# Tuning a minibinder for LSm1, mutation by mutation

Our target is the U6 snRNA-associated Sm-like protein LSm1 from Rhabditida, and our starting design is a 63-residue minibinder.

Target sequence: MELPDPYLAGAVSLLESLGKKVIVQLRDSRTLIGILSSIDQFGNLVLDETIERIHVDKCYGDIPRGVFLIRGENVVLTGEIDETKKVDLKEVDVTEILNMQQEKIEEKKAEIERRVKILADKGYNISEEKMRYSELLLEDIY

Starting design: GVTIRLYPAGPGYAYADIYDDDDDDRVPLQRVLVEAADLDDPASRRAARRRARRFARRVFGLR

The two are predicted to dock like this:
């Protein structure tokens, strides 16, 4: 069974979060925050009043998304948000956070290219597939 | 810093209990549900902990 059903236990435990504000992390590193309005038998989620939050360093910016359907297979983390807990993050507007995100991506790409050059100069055989693995490390920045 | 403890939550998932290392309380700040294909596999545990630490940074501002 190489296509596991990751939704069996997860969907059941999420029933306690119905009607509550949750944060959902997706497999492609996007972060969604909204009110959990429904869970179906396949673990698909519907969030109301949803925002997509982009994080760069100590800043974040929010993109309103309204009602958002999430396929359960794309969910890698779900947690309730305690809105009484303060966070040490600065909100910036969407244009600014997108610019910051692009700059961070370019910084990481340049760093990876520099590492690849160093390894190649030392005689290591670096393939484009191994560089793709290095790019997957960028997902933790988003 | 934070400490993440993982517990089974059924096939493909784990509970991740998040502790603030600077807090003397032995009660977790929060439990989250995280994808974990195989808790016996170190790579699966590392991925689950990484995702929980990202949650802690974004929700609590903790590293």
């Amino acid at each position: 069974m190489e296509l596991p059903d990751p939704y069996l236990a997860g969907a059941v435990s999420l029933l306690e979060s119905l009607g509550k504000k949750v944060i959902v992390q997706l497999r492609d590193s996007r972060t969604l925050i909204g009110i959990l309005s429904s869970i179906d038998q396949f673990g698909n989620l519907v969030l109301d009043e949803t925002i997509e939050r982009i994080h760069v360093d100590k800043c974040y910016g929010d993109i309103p998304r309204g009602v958002f359907l999430i396929r359960g297979e794309n969910v890698v983390l779900t947690g309730e948000i305690d809105e009484t807990k303060k966070v040490d993050l600065k909100e910036v507007d969407v244009t600014e956070i997108l610019n910051m995100q692009q700059e961070k991506i370019e910084e990481k790409k340049a760093e990876i290219e520099r590492r690849v050059k160093i390894l190649a100069d030392k005689g290591y055989n670096i393939s484009e597939e191994k560089m793709r693995y290095s790019e997957l490390l960028l997902e933790d920045i988003y | 810093g934070v400490t993440i403890r993982l517990y089974p939550a059924g096939p493909g998932y784990a509970y991740a209990d998040i502790y603030d290392d600077d807090d003397d309380d032995r009660v977790p700040l929060q439990r989250v549900l995280v994808e974990a294909a195989d808790l016996d596999d170190p790579a699966s545990r590392r991925a689950a902990r990484r995702r929980a630490r990202r949650f802690a940074r974004r929700v609590f501002g903790l590293r």

The binder's third strand lies alongside a target strand, with Leu33 and Glu35 making backbone hydrogen bonds to the target's Thr78 and Val76. Binder residues Val32, Val34, Phe55 and Val59 cover a hydrophobic patch around the target's Ile23 and Leu77. Arginines on the binder's helix reach the target's His55 and Asp140.

Every structure here, and every verdict on whether binding rises, falls or holds, comes from computation rather than measurement. Each step mutates the best design so far, called the reference. Mutated residues always belong to the binder.

## Step 1: Val34 and Arg58

Problem: Val34, on the third strand, rests on the target's Leu77. Arg58, in the helix, hydrogen-bonds to the target's Thr31, His55 and Tyr142. What do Val34 to Ala and Arg58 to Lys do?

Solution: The modelled interaction gets weaker. Alanine hardly reaches Leu77, and lysine keeps His55 and Tyr142 but loses Thr31. Lost hydrophobic cover and lysine's more limited hydrogen bonding could both contribute.

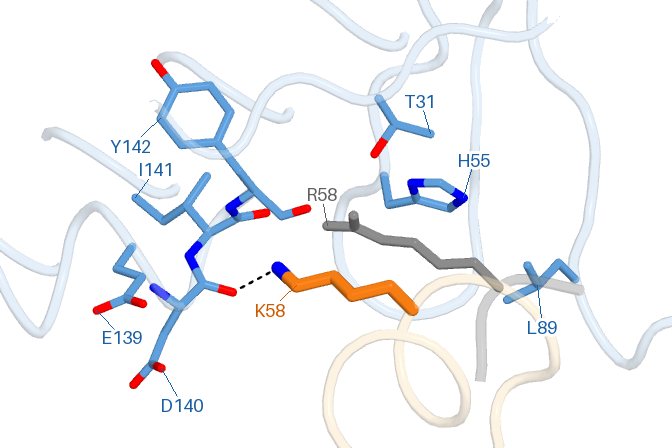
Arg58 to Lys near the target's Thr31, His55 and Tyr142, with the old side chain gray, the new one orange and target residues blue. Each close-up shows one of several predicted models, with close polar atoms joined by dashes; only those that persist from model to model count as bonds in the text.

## Step 2: Arg54 and Phe60

Problem: In the helix, Arg54 forms a salt bridge with the target's Asp140, and Phe60 leans on the target's Lys85. How do Arg54 to Ser and Phe60 to Tyr fare?

Solution: Predicted affinity increases, making this the reference. Tyr60 stays on Lys85 and adds a backbone hydrogen bond to the target's Asp88. Serine gives up the salt bridge, but binder Arg57 takes it over, which may cushion the loss.

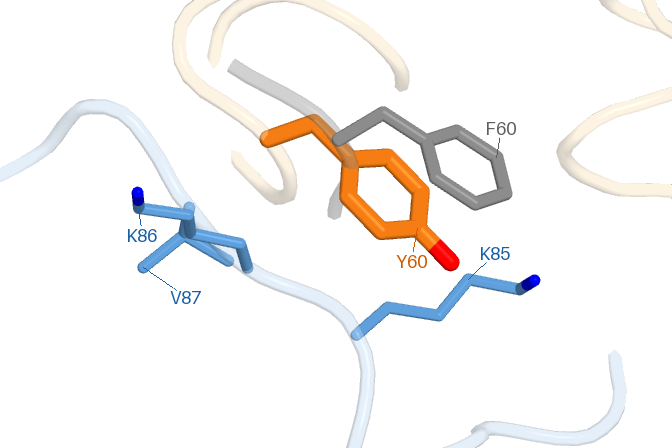
Phe60 to Tyr beside the target's Lys85, Lys86 and Val87.

## Step 3: Tyr15 and Val27

Problem: Tyr15, on the second strand, touches and hydrogen-bonds to the target's Ser13. Loop residue Val27 has no lasting target contact. What follows from Tyr15 to Phe and Val27 to Glu?

Solution: The modelled interaction gets stronger, and both mutations carry forward. Phe15 lies against the target's Ala9, Gly10 and Ser13, while binder Ala9 gains a backbone bond to that Gly10. Shedding the hydroxyl may let the ring settle against these small residues. Glu27 stays off the target, though it could help indirectly.

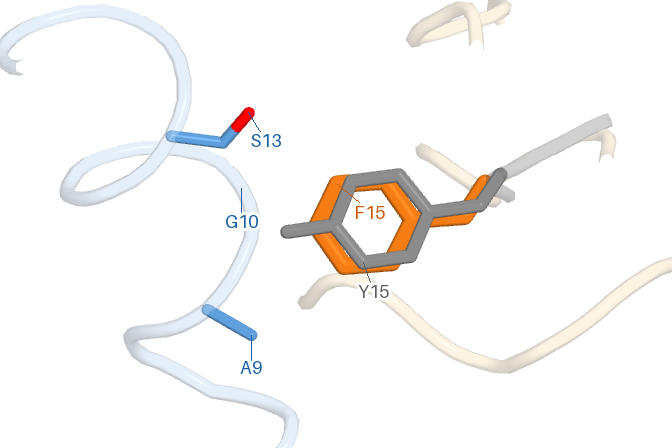
Tyr15 to Phe beside the target's Ala9, Gly10 and Ser13.

## Step 4: Arg26 and Glu35

Problem: Loop residue Arg26 holds no target contact. Glu35 pairs with the backbone of the target's Val76 and forms a salt bridge with the target's Arg27. What about Arg26 to His and Glu35 to Pro?

Solution: Predicted affinity decreases sharply. Proline, lacking a charge and a backbone NH, still touches Val76 but loses both bonds. His26 makes no contact, and Phe15 leaves the target's Ala9 and Gly10. The combined losses may matter more than any one.

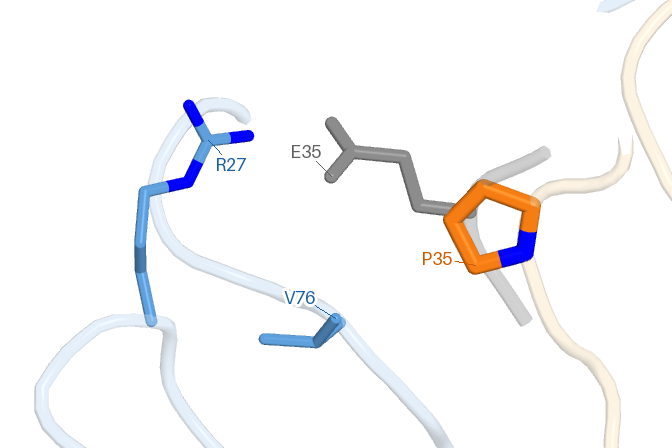
Glu35 to Pro beside the target's Arg27 and Val76.

## Step 5: Phe15, Arg51, Tyr60 and Gly61

Problem: Phe15 lies by the target's Ser13, helix residue Arg51 on its Val76, and Tyr60 on its Lys85. Gly61's backbone bonds to the target's Lys58. What happens with Phe15 to Leu, Arg51 to Tyr, Tyr60 to Phe and Gly61 to Ile?

Solution: The modelled interaction gets far weaker, and no reliable binding arrangement emerges. Isoleucine may strain a loop suited to glycine, but the cause cannot be singled out.

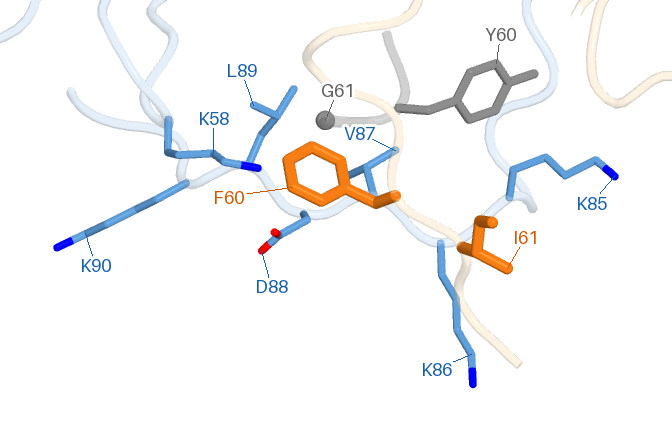
Tyr60 to Phe and Gly61 to Ile, laid onto the reference pose near the target's Lys58, Lys85 and Asp88.

## Step 6: Pro11 and Glu35

Problem: Loop residue Pro11 sits against the target's Tyr7, and Glu35 holds the target's Arg27 and Val76. How does Pro11 to Arg combine with Glu35 to Pro?

Solution: A large decrease in predicted affinity follows. Arg11 only grazes the target's Ala9, and Pro35 again forfeits glutamate's bonds. Backbone bonds to the target's Pro6 and Gly10 also vanish, suggesting that the binder loosens in two places at once.

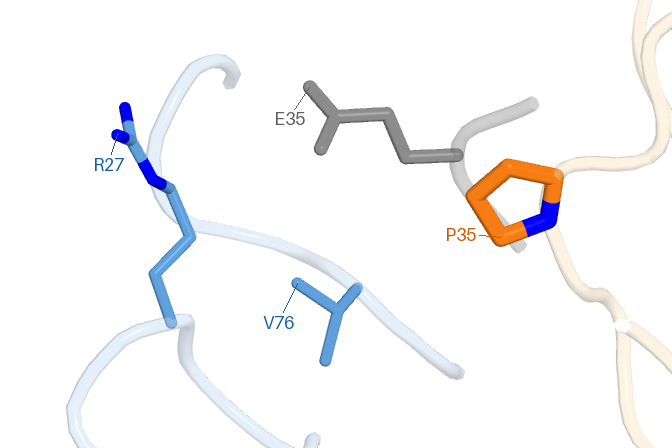
Glu35 to Pro with the target's Arg27 and Val76.

## Step 7: Arg31 and Glu35

Problem: On the third strand, Arg31 just brushes the target's Gly79, while Glu35 engages the target's Arg27 and Val76. Where do Arg31 to Phe and Glu35 to Asp lead?

Solution: Predicted affinity decreases. Aspartate keeps all of glutamate's interactions, and Phe31 only skims the target's Ser13 and Gly79. The contacts do not explain the drop.

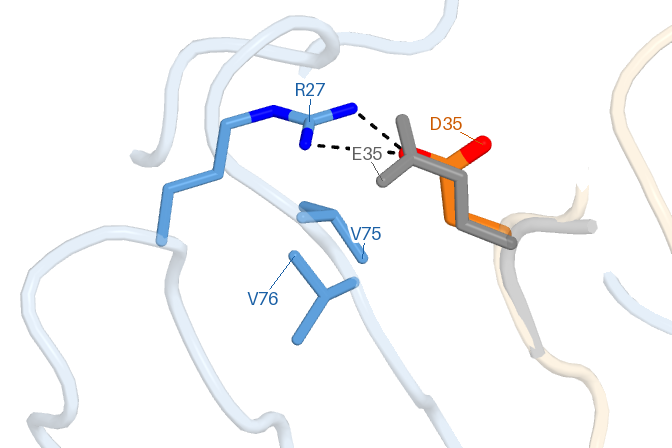
Glu35 to Asp near the target's Arg27, Val75 and Val76.

## Step 8: Phe15, Arg58, Gly61 and Arg63

Problem: Phe15 covers the target's Ala9, Gly10 and Ser13, and Arg58 bonds to its Ser29, Thr31, His55 and Tyr142. Gly61 bonds to the target's Lys58, while terminal Arg63 is free. What of Phe15 to Ile, Arg58 to Trp, Gly61 to Ala and Arg63 to Glu?

Solution: The modelled interaction weakens. Ile15 scarcely meets the target, Trp58 retains only His55, and Tyr60 loses its bond to the target's Asp88. Ala61 settles against the target's Asp88 and Leu89, apparently too little to replace arginine's polar network and the ring's packing.

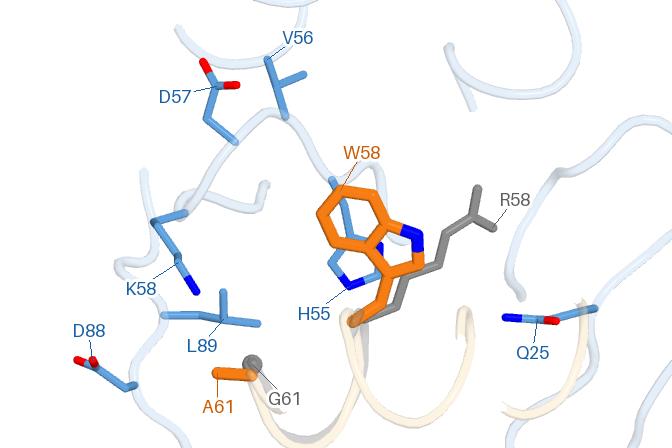
Arg58 to Trp and Gly61 to Ala near the target's His55, Lys58, Asp88 and Leu89.

## Step 9: Pro11 and Ala52

Problem: Pro11 rests on the target's Tyr7, and helix residue Ala52 grazes the target's Leu77. What is the effect of Pro11 to Ala and Ala52 to Gly?

Solution: Predicted affinity is essentially unchanged, so the reference stays. Both contacts fade, while binder Tyr13 gains a hydrogen bond to the backbone of the target's Val75. The old contacts may be minor, or the new bond may offset them.

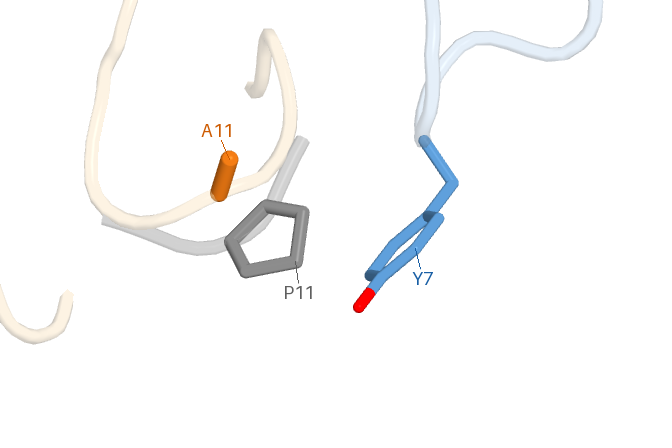
Pro11 to Ala beside the target's Tyr7.

## Step 10: Leu33 and Val34

Problem: Leu33 touches the target's Gly10 and pairs with its Thr78 backbone, and Val34 covers the target's Leu77. How do Leu33 to Ala and Val34 to Ile compare?

Solution: The modelled interaction holds about steady, and the reference stands. Ala33 keeps the backbone bond and Ile34 still covers Leu77. Binder Tyr13 now meets Gly10, perhaps standing in for leucine.

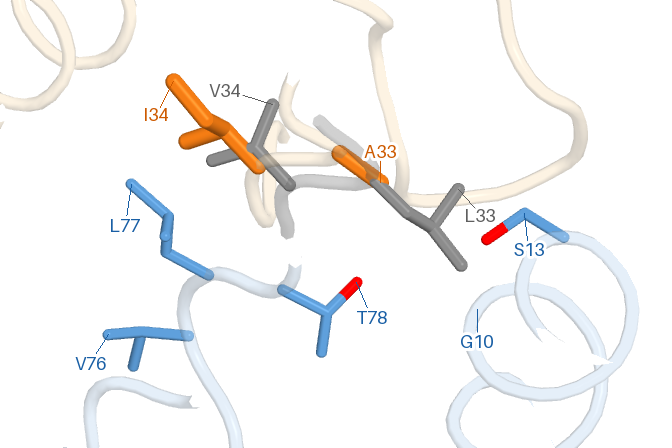
Leu33 to Ala and Val34 to Ile near the target's Gly10, Leu77 and Thr78.

## Step 11: Leu33, Ala52, Ser54 and Arg57

Problem: Leu33 meets the target's Gly10 and Thr78, while helix residues Ala52, Ser54 and Arg57 touch the target only lightly. What comes of Leu33 to Asp, Ala52 to Val, Ser54 to Lys and Arg57 to Tyr?

Solution: Predicted affinity decreases. Asp33 keeps leucine's contacts and Tyr57 finds the target's Leu89, but backbone bonds to the target's Pro6 and Gly10 disappear. Those also went in step 10 at no net cost, so placing a charge in a largely nonpolar spot is a likelier, though unproven, cause.

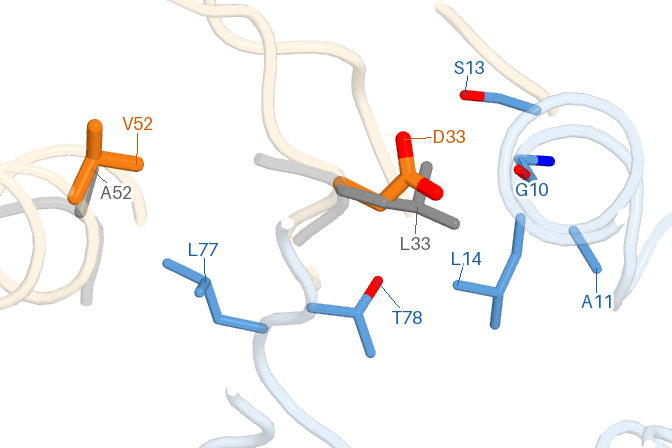
Leu33 to Asp and Ala52 to Val near the target's Gly10, Leu14, Leu77 and Thr78.

## Step 12: Phe15 and Tyr60

Problem: Phe15 lies on the target's Ala9, Gly10 and Ser13, and Tyr60 meets its Lys85 and Asp88. What do Phe15 to His and Tyr60 to Phe bring?

Solution: Predicted affinity stays about level, leaving the reference in place. His15 only brushes Ser13, while Phe60 moves to the target's Val87 and keeps the Asp88 backbone bond. The hydroxyl at position 60 therefore seems dispensable.

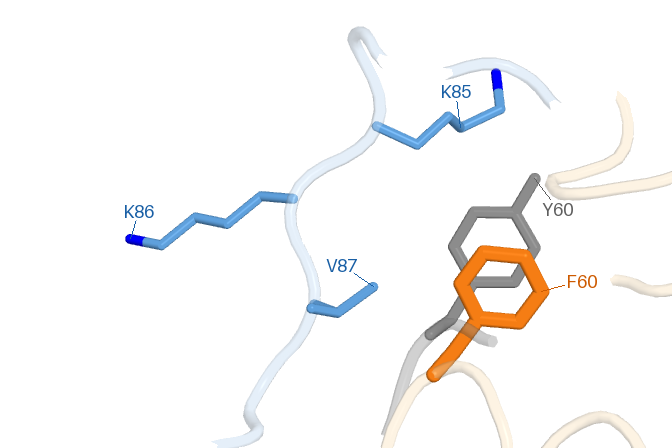
Tyr60 to Phe beside the target's Lys85, Lys86 and Val87.

## Step 13: Val32 and Arg58

Problem: Strand residue Val32 sits on the target's Leu77, and Arg58 links the target's Ser29, Thr31, His55 and Tyr142. How about Val32 to Leu and Arg58 to Pro?

Solution: The modelled interaction gets weaker. Leu32 still covers Leu77, but Pro58 loses the whole network, and Tyr60's bond to the target's Asp88 goes too. Proline cannot donate hydrogen bonds and may also distort the helix.

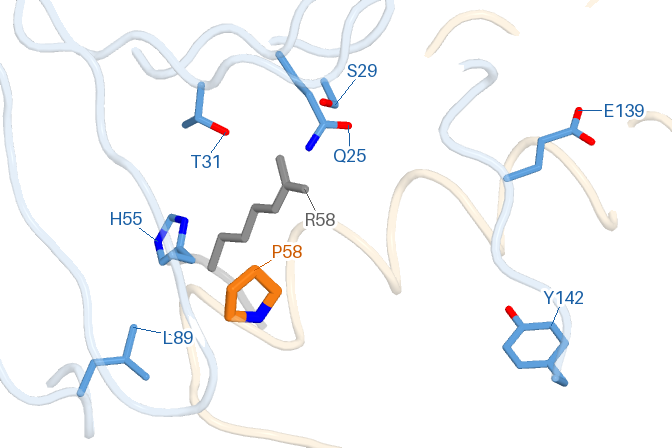
Arg58 to Pro near the target's Ser29, Thr31, His55 and Tyr142.

## Step 14: Ala9 and Leu29

Problem: Ala9, on the first strand, makes a backbone bond with the target's Gly10. Leu29, on the third, leans on the target's Lys85. What results from Ala9 to Gly and Leu29 to His?

Solution: Predicted affinity decreases. His29 stays on Lys85, but Gly9 loses its bond, and backbone bonds to the target's Pro6 and Lys58 also lapse. Glycine's flexibility may loosen this end of the strand.

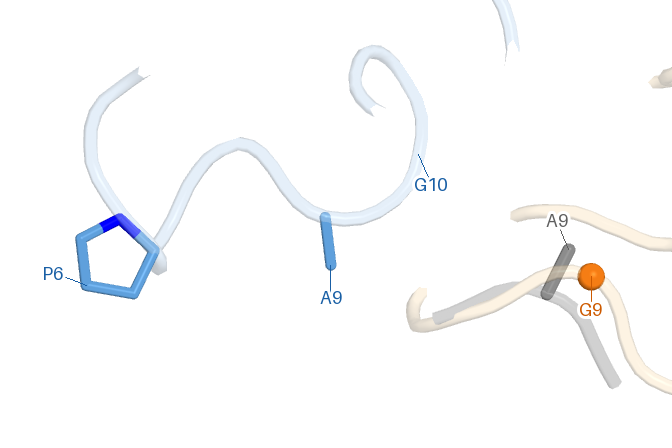
Ala9 to Gly near the target's Pro6, Ala9 and Gly10.

## Step 15: Pro8, Arg31, Glu35 and Arg57

Problem: Strand residues Pro8 and Arg31 and helix residue Arg57 make only glancing contact, while Glu35 holds the target's Arg27 and Val76. What follows Pro8 to Met, Arg31 to His, Glu35 to Leu and Arg57 to Lys?

Solution: The modelled interaction weakens. Leu35 keeps the backbone pairing and touches the target's Val75, but has no salt bridge. The binder shifts and loses backbone bonds to the target's Pro6 and Gly10, so the cost may be spread across the interface.

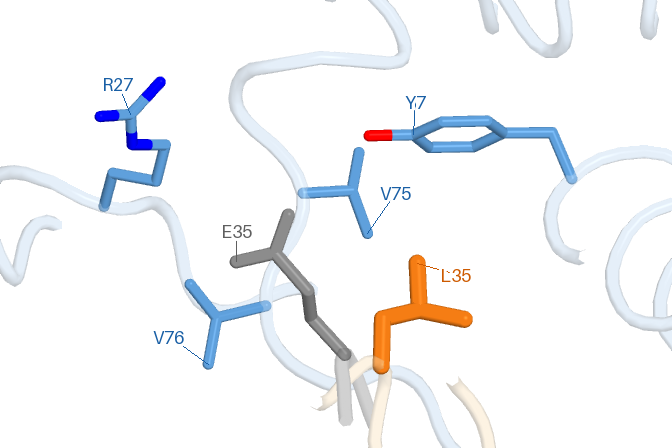
Glu35 to Leu near the target's Arg27, Val75 and Val76.

## Step 16: Ile4, Glu35, Ala48 and Phe55

Problem: Strand residue Ile4 and helix residue Ala48 lie off the interface. Glu35 engages the target's Arg27 and Val76, and Phe55 covers its Ile23 and Leu77. What do Ile4 to Val, Glu35 to Pro, Ala48 to Ile and Phe55 to Tyr do?

Solution: Predicted affinity increases, and all four enter the reference. Tyr55 covers the same patch, Tyr60 gains the target's Val87, and binder Arg51 no longer sits close to the like-charged Arg27. Pro35 sheds the same bonds as in steps 4 and 6, so they are evidently not essential. Val4 and Ile48 still miss the target but might improve the binder's own packing. No single mutation can take the credit.

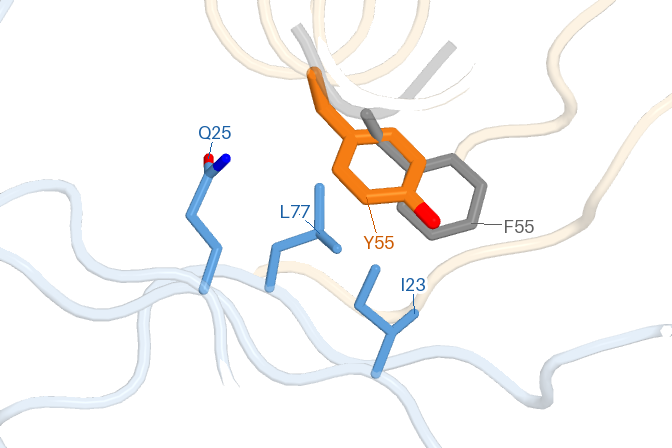
Phe55 to Tyr beside the target's Ile23, Gln25 and Leu77.

## Step 17: Pro11 and Tyr60

Problem: Pro11 touches the target's Tyr7, and Tyr60 rests on its Val87 while bonding to its Asp88 backbone. How do Pro11 to Ser and Tyr60 to Glu fare?

Solution: Predicted affinity decreases steeply, with no dependable placement of the binder. Since position 11 accepted alanine, suspicion falls on Glu60, which puts a negative charge near nonpolar Val87 and acidic Asp88.

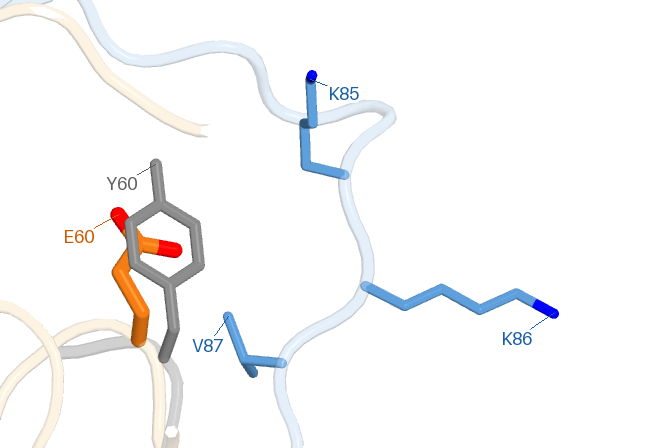
Tyr60 to Glu, laid onto the reference pose beside the target's Lys85, Lys86 and Val87.

## Step 18: Val32 and Tyr60

Problem: Val32 covers the target's Leu77, and Tyr60 meets its Val87 and Asp88. What happens with Val32 to Asp and Tyr60 to Leu?

Solution: The modelled interaction gets much weaker, and the binder's position is again uncertain. Aspartate would bury a charge against Leu77, and leucine may be a poor substitute for a flat ring. Either could be responsible.

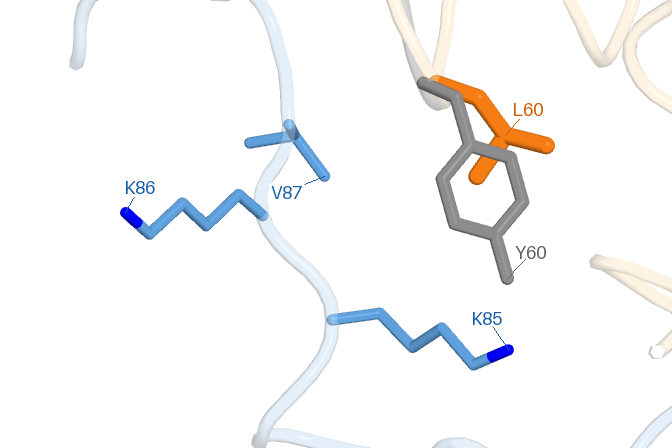
Tyr60 to Leu, laid onto the reference pose beside the target's Lys85, Lys86 and Val87.

## Step 19: Leu29 and Val59

Problem: Leu29 touches the target's Lys85 and bonds to it through the backbone. Val59, in the helix, sits on the target's Ile23. What about Leu29 to Tyr and Val59 to Ile?

Solution: A large decrease in predicted affinity results. Both new residues keep their partners, though Tyr60 leaves the target's Val87. The extra bulk may cause crowding, but the contacts hardly account for so large a drop.

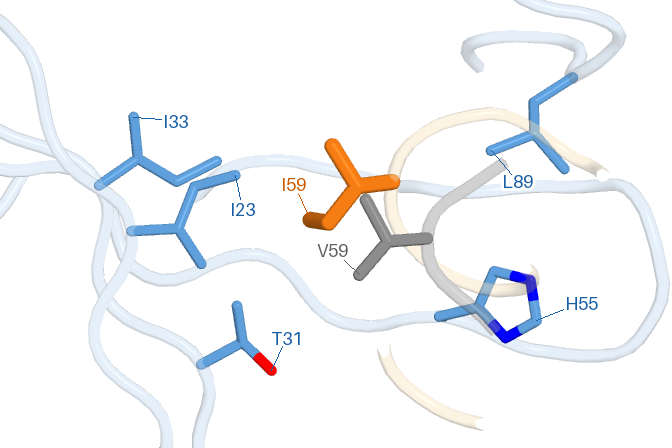
Val59 to Ile near the target's Ile23, Thr31 and His55.

## What LSm1 wants from a binder

The best design comes from step 16 and also carries the mutations of steps 2 and 3. Its modelled interaction is far stronger than the starting design's, and its interface is predicted with confidence.

Final design: GVTVRLYPAGPGYAFADIYDDDDDDREPLQRVLVPAADLDDPASRRAIRRRARSYARRVYGLR

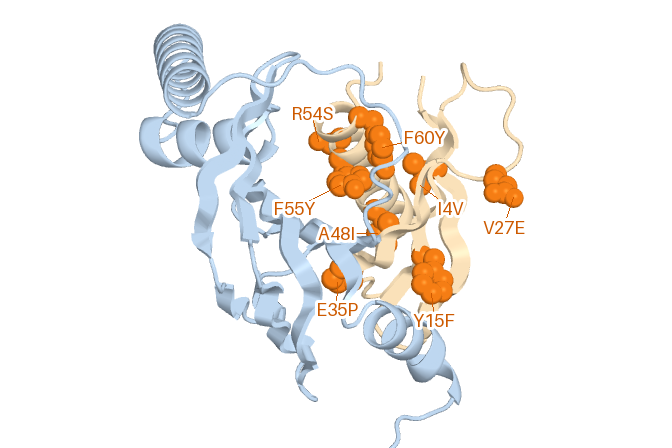
The final complex, with the target pale blue, the binder pale orange and side chains that differ from the start as orange spheres.

The predictions favor a strand paired with the target's Thr78 backbone through binder position 33, where leucine or alanine serves. Around the target's Ile23 and Leu77, they favor valine at binder positions 32 and 59, valine or isoleucine at 34, and an aromatic ring at 55. Position 35, on the target's Val76, accepts glutamate or, with suitable accompanying mutations, proline.

Binder Arg58 appears to be the polar anchor, reaching the target's Ser29, His55 and Tyr142, and every variant replacing it has lower predicted affinity. Rings are favored at binder position 60, by the target's Val87, and at 15, by its Ser13.

The predictions argue against acidic residues at binder positions 32, 33 and 60, glycine at 9, replacing Gly61, and enlarging 29 and 59 together. Because the mutations always came in groups, each of these preferences remains an inference.